Side-chain fit in a minibinder against a Knr4/Smi1-like protein

The starting design was a helical minibinder of 78 residues, modelled against a Knr4/Smi1-like domain-containing protein from Gammaproteobacteria. All structures and binding outcomes described here were computed, not measured.

Target sequence: MGIVEKDFVGWRMNSSNFDSNLNKVKSAIVLIENKLMVKLPIEFNDYLTLTNDEAIAPVRKKEYCLAKYAQGVRSVRTSVLFPSEQVIEYTKLSQESIYDERYLLPTGLIVIGSNYDGDSDSCIIYDVRPNSPTYLHVFNWRYYVDNVVVSEGLGLLAHSLKAFLSTPTAIDAL

Starting design: SEDEEEYEEVYELFLEEIEEYAERLGELLEELENSDDREEVIREIKLTIKHARLRIGSKEDVLGVFEALIAAEDDDDN

The binder's second helix supplied most of the interface. At one end, its Arg43 and Leu47 lay against target loop residues Ile98 and Tyr99. In the middle, binder Leu54 met target Cys123 and Tyr143, while binder Ser58 and Asp61 rested on target Phe82. Farther along, binder Val65 touched target Ala55 and Ile56. Acidic residues on the first helix formed salt bridges with target Arg12 and Arg60. Each step below mutated the parent, meaning the best design up to that point, and was judged against it.

In step 1, V65W was computed to be unfavorable. Valine had fitted against target Ala55 and Ile56, but the tryptophan variant could not be placed with confidence. The much larger indole may have been hard to accommodate beside this loop.

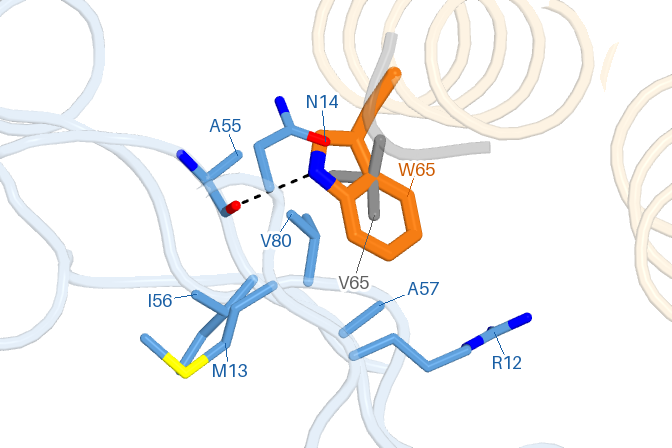
V65W near target Ala55 and Ile56, with the old side chain in gray, the new one in orange and target residues in blue. Only one of the repeated predictions is pictured each time, with dashes for its possible hydrogen bonds; the text goes by what most predictions agree on, which may be fewer bonds.

Step 2 combined R43F and L47E and gave a poorer predicted binder. Both original side chains had lain against target Ile98 and Tyr99, with leucine also reaching Tyr144. Their replacements only grazed the loop around target Ile98, and binder Lys50 lost its packing against target Ile98 and Tyr143. A carboxylate probably suited this largely nonpolar patch poorly, although the two mutations were not separated.

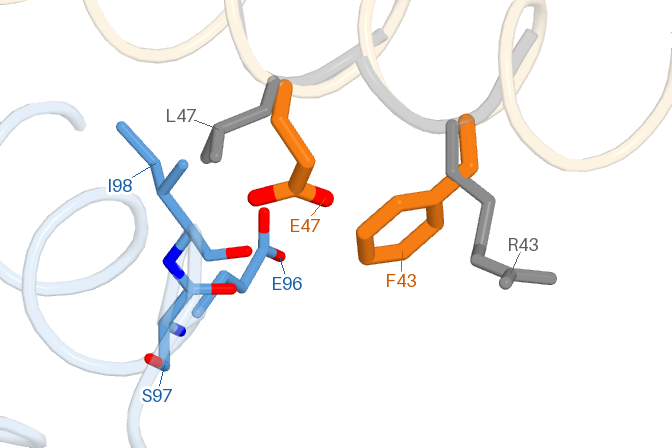
R43F and L47E beside target Glu96, Ser97 and Ile98, with the old binder laid onto the new pose.

The pair in step 3, R55D and V62Q, was expected to help. Binder Gln62 touched target strand residues Ser79 and Val80, as valine had. Binder Asp55 stayed against target Asp121, as arginine had, but now brought like charges together, and binder Glu40 lost its hydrogen bond to target Tyr99. These contacts did not explain the gain, and neither mutation could be credited alone. Both were carried forward.

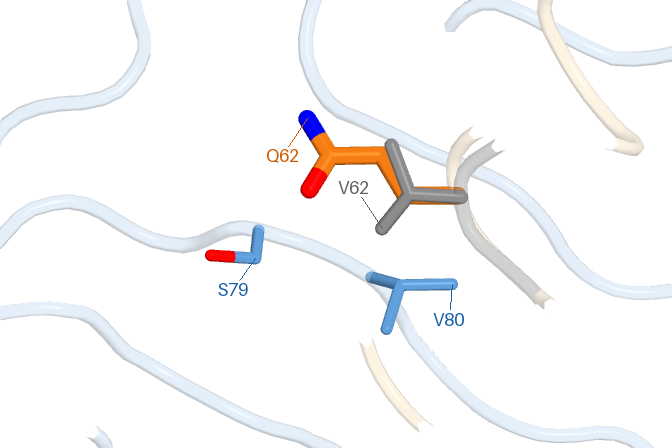
V62Q beside target Ser79 and Val80.

H51V, in step 4, was computed to be about neutral, and the parent was retained. Histidine and valine both rested on target Tyr143, suggesting that this contact did not require an imidazole ring.

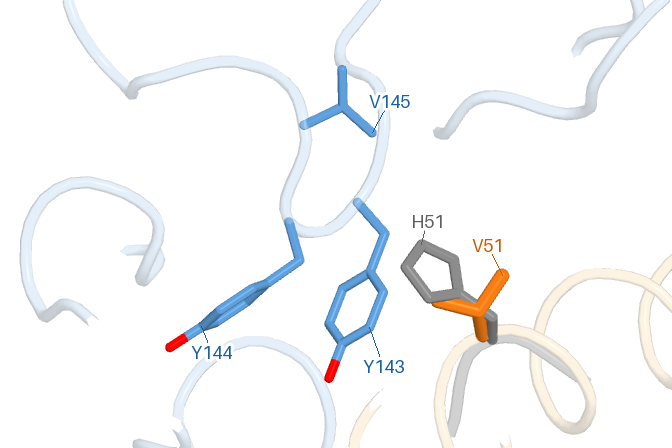
H51V near target Tyr143, Tyr144 and Val145.

Step 5 introduced R43K and L47Q, which together were expected to hurt. Binder Arg43 had covered target Ile98 and Tyr99, whereas lysine merely brushed Tyr99. At binder position 47, glutamine kept the contact with target Tyr144 but exchanged Ile98 for Tyr99. As in step 2, looser packing on target Ile98 was a plausible cause.

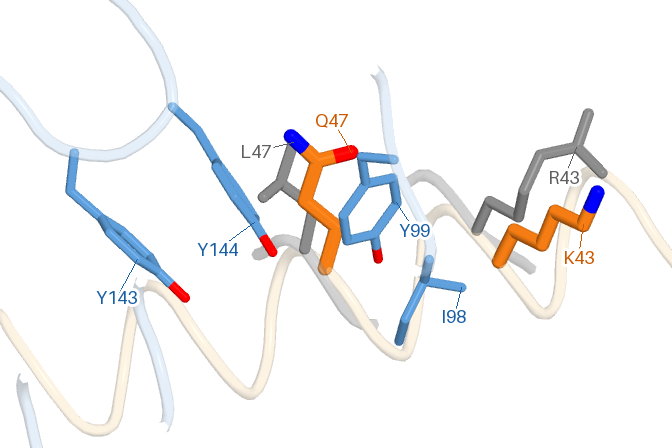
R43K and L47Q with target Ile98, Tyr99 and Tyr144.

In step 6, L54E produced a far poorer predicted binder. In the parent, leucine sat among target Tyr90, Leu93 and Tyr143; with glutamate, no reliable pose emerged. Burying a charge among these hydrophobic and aromatic groups would probably carry a large cost in lost hydration.

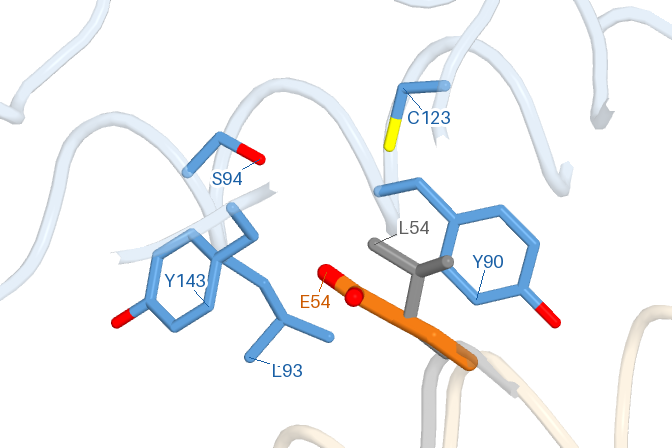
L54E among target Tyr90, Leu93 and Tyr143.

Step 7, L54F, was computed to be favorable. Where leucine had touched target Tyr90, Leu93 and Tyr143, phenylalanine kept Tyr90 and reached target Phe82 and the strand residues Ser114, Asp121, Ser122 and Cys123. The flat, larger ring appeared to fill the space between the aromatic residues and the strands more completely. This variant became the parent.

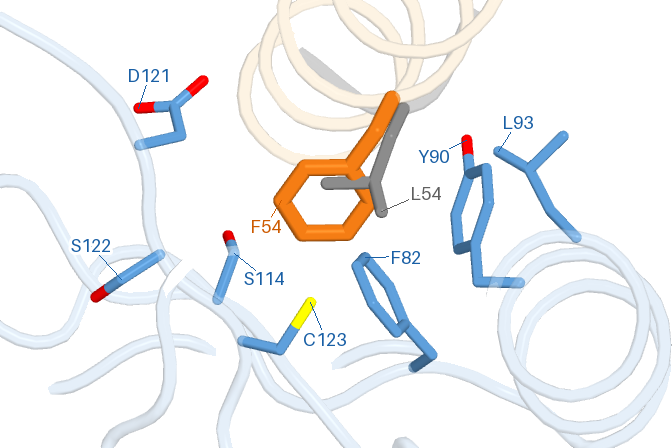
L54F with target Phe82, Tyr90, Ser114 and Cys123.

F54S, in step 8, was expected to hurt greatly. The ring that had spanned target Phe82, Tyr90 and the neighboring strands was gone, and the binder's placement became uncertain. A small polar side chain presumably left this space unfilled.

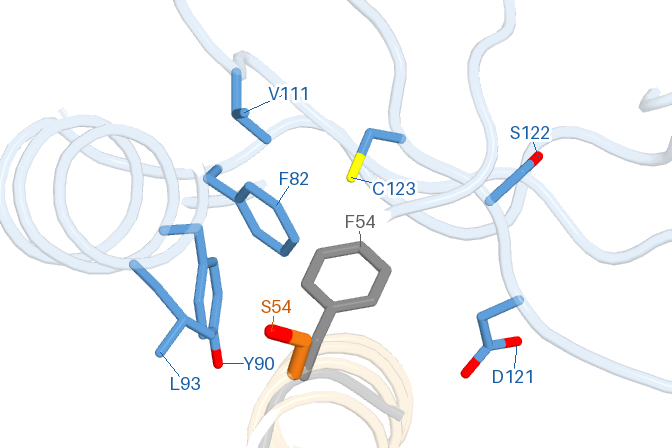
F54S near target Phe82, Tyr90 and Cys123, with the variant laid onto the earlier design's pose.

Step 9 paired E2Y with D55Y and left predicted binding about the same. Binder Tyr2 leaned on target Arg60 in place of a backbone hydrogen bond. Binder Tyr55 removed the like-charge pairing, lay against target Asp121 and Ser122, and hydrogen-bonded to the backbone of target Tyr143. Meanwhile, binder Phe54 gained target Val111 but lost Ser114, Asp121 and Ser122. The gains and losses may have cancelled, and neither mutation was kept.

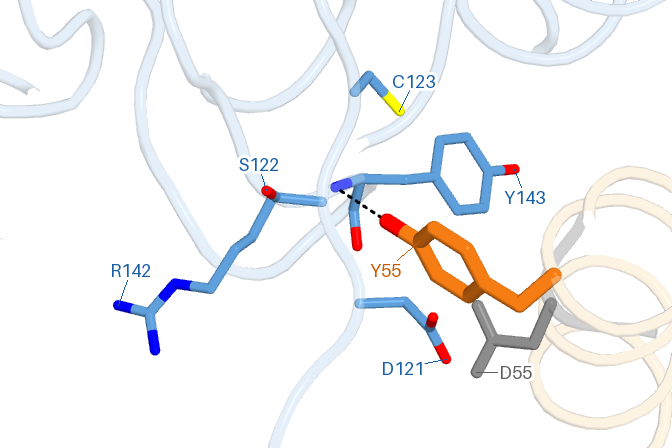
D55Y beside target Asp121, Ser122 and Tyr143.

With D61Y, step 10 gave a poorer predicted binder. Aspartate had touched target Phe82 and Gln86 and hydrogen-bonded to target Tyr90. Tyrosine gave up that bond while extending to target Ala55 and Pro83. Binder Phe54 also lost contact with target Phe82, and binder Arg53 switched its salt bridge from target Glu89 to Glu96, so the added bulk may have displaced neighboring interactions.

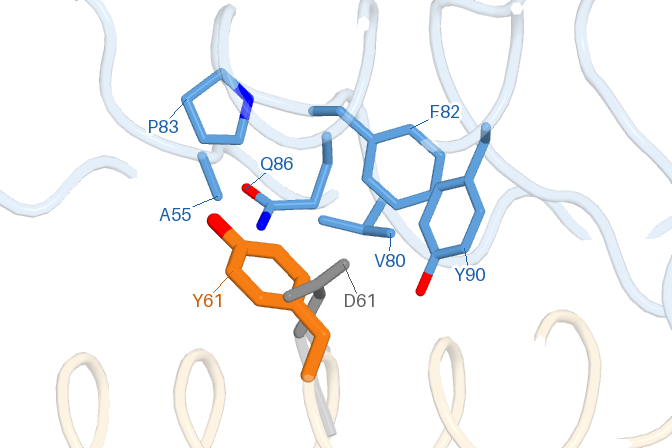
D61Y with target Phe82, Pro83, Gln86 and Tyr90.

In step 11, S58Q was computed to be unfavorable. Serine had rested on target Phe82, whereas glutamine moved against target Tyr90, with a backbone hydrogen bond there and another hydrogen bond to target Ser114. Farther away, binder Lys50 traded its salt bridge with target Glu96 for bonds to the target backbone, and binder Arg43 left target Ile98. The new hydrogen bonds apparently did not repay the cost of fitting a longer side chain.

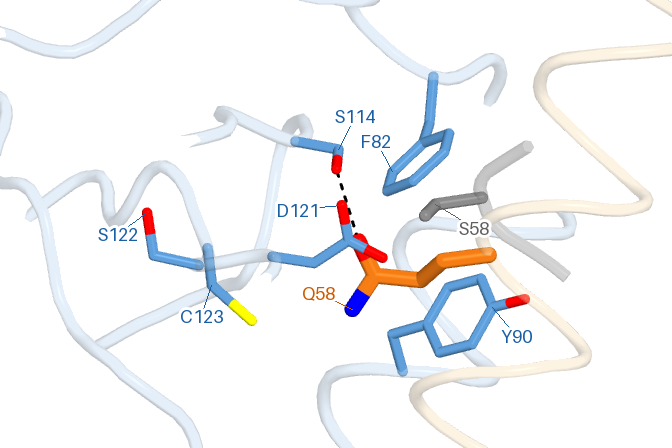
S58Q among target Phe82, Tyr90 and Ser114.

Step 12 applied V65W to the current parent, where it was again expected to hurt. Tryptophan lost valine's contact with target Ile56, lay against target Arg12, Ala55 and Ala57, and hydrogen-bonded to the Ala55 backbone. Binder Glu2 lost its backbone hydrogen bond to target Arg60, and binder Arg43 its contact with target Ile98. Together with step 1, this suggested that a compact side chain suited the position better.

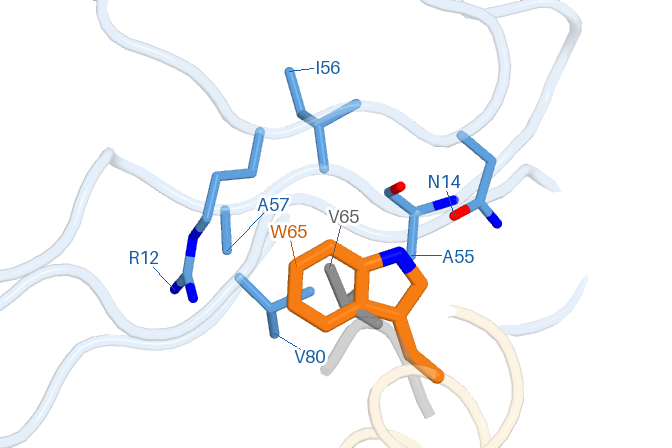
V65W beside target Arg12, Ala55, Ile56 and Ala57.

F54W made the step 13 variant a poorer predicted binder. The indole reached target Leu93, Val111 and Tyr143 but lacked phenylalanine's contacts with target Phe82, Ser114 and Ser122. Salt bridges from binder Lys50 and Arg53 to target Glu96 and Glu89, respectively, also disappeared. Tryptophan was probably too large to sit where phenylalanine had.

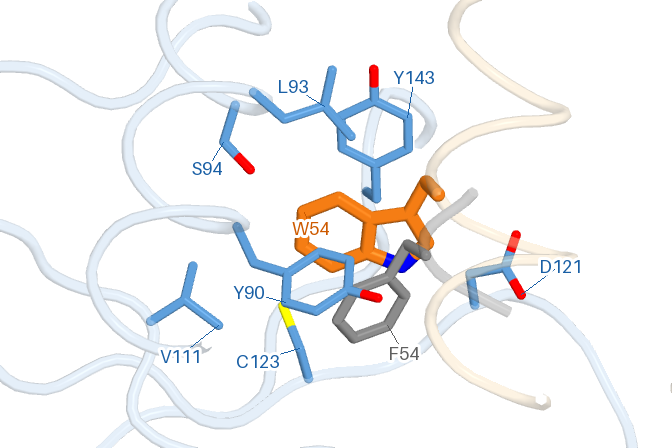
F54W with target Tyr90, Leu93, Val111 and Tyr143.

Step 14, S58V, was computed to be unfavorable. Valine touched target Ser114 instead of Phe82, and binder Phe54 and Asp61 both lost their contact with target Phe82 as well. Even a modest branched side chain seemed to crowd this part of the helix, in keeping with the glutamine result.

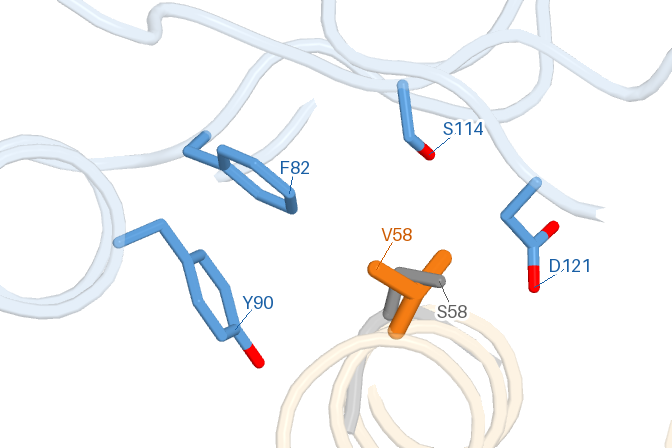
S58V near target Phe82, Tyr90 and Ser114.

In step 15, F54L and F66Y together were expected to hurt. Leucine returned to target Tyr90, Leu93 and Tyr143, giving up target Phe82 and the strands, while binder Tyr66 met target Arg12 just as phenylalanine had. Step 7 pointed to position 54 as the likely cause, although the effect of F66Y alone remained unknown.

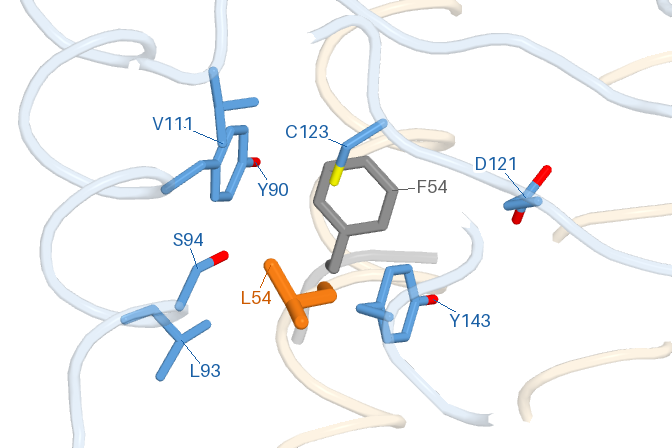
F54L among target Tyr90, Leu93 and Tyr143.

Step 16 joined E9F with Q62F and yielded a poorer predicted binder. In the parent, Glu9 formed a salt bridge with target Arg60, but phenylalanine there made no consistent contact. At binder position 62, phenylalanine added target Ala57 and Val80 to glutamine's contact with Ser79. The lost ion pair may have outweighed that packing, or the ring itself may have fitted poorly.

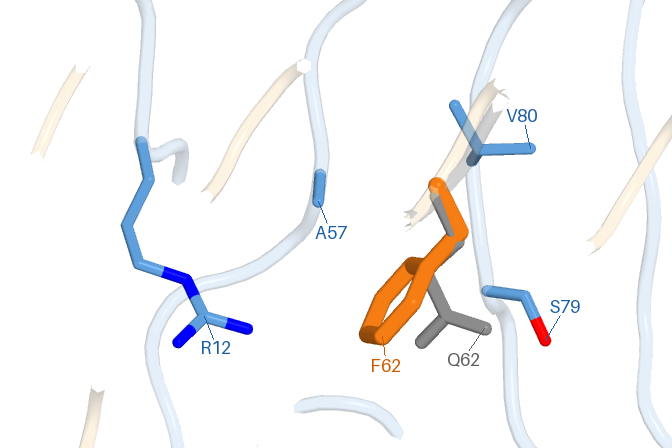
Q62F beside target Ala57, Ser79 and Val80.

F54Y and Q62M, in step 17, were computed to be strongly unfavorable. The parent had held Phe54 against target Phe82, Tyr90 and the strands, and Gln62 against target Ser79; the variant had no dependable pose. Burying the tyrosine hydroxyl could have been costly, as the other polar residues at position 54 suggested, but a contribution from methionine could not be excluded.

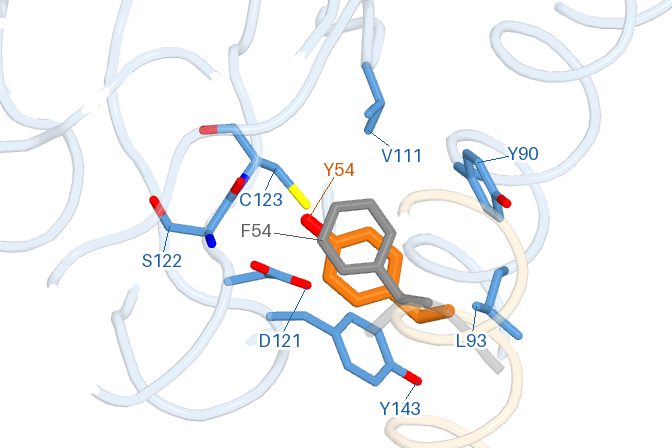
F54Y near target Tyr90, Val111 and Cys123, with the variant laid onto the earlier design's pose.

In step 18, D61V gave a far better predicted binder and was kept. Valine preserved the contacts with target Phe82 and Gln86, although the hydrogen bond to target Tyr90 was lost and binder Phe66 no longer touched target Arg12. A compact nonpolar group probably covered target Phe82 without the dehydration cost of aspartate or the bulk of tyrosine.

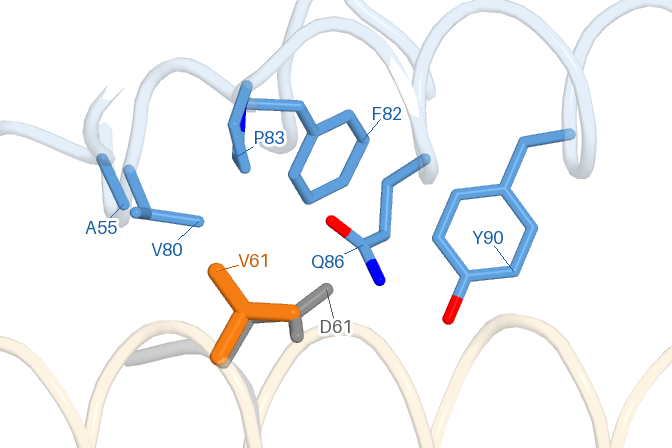
D61V with target Phe82, Gln86 and Tyr90.

The best design overall carried L54F, R55D, D61V and V62Q. It was a far better predicted binder than the starting design, and its interface was modelled with confidence.

Final design: SEDEEEYEEVYELFLEEIEEYAERLGELLEELENSDDREEVIREIKLTIKHARFDIGSKEVQLGVFEALIAAEDDDDN

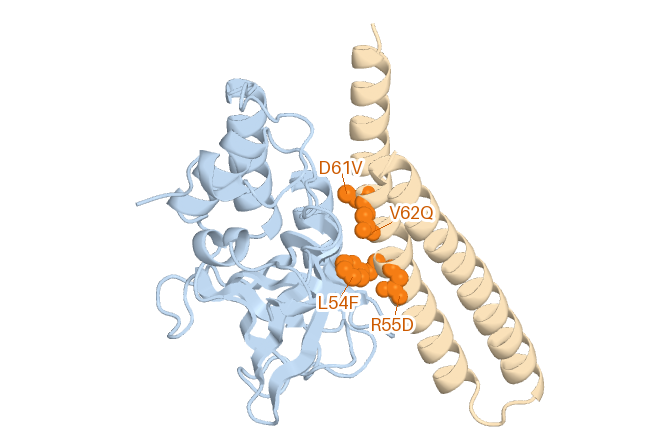
The whole final complex, with the target in pale blue, the binder in pale orange and side chains that differ from the start as orange spheres.

Against this target, the predictions favored a helix fitted closely around target Phe82 and Tyr90. Binder position 54 did best with phenylalanine, less well with leucine or tryptophan, and far worse with glutamate or serine. Along the same face, the models preferred a small serine at 58 and compact, nonpolar valines at 61 and 65. Binder Arg43 and Leu47 were the preferred pair against the target's Ile98 loop, while binder Asp55 and Gln62 were supported only as a combination. Around this core, the favored design kept Lys50 and Arg53 paired with target Glu96 and Glu89, and an acidic first helix facing target Arg12 and Arg60. The predictions argued against polar groups at 54, larger residues at 58 and bulky aromatics at 61 or 65, even where such changes added local contacts or hydrogen bonds.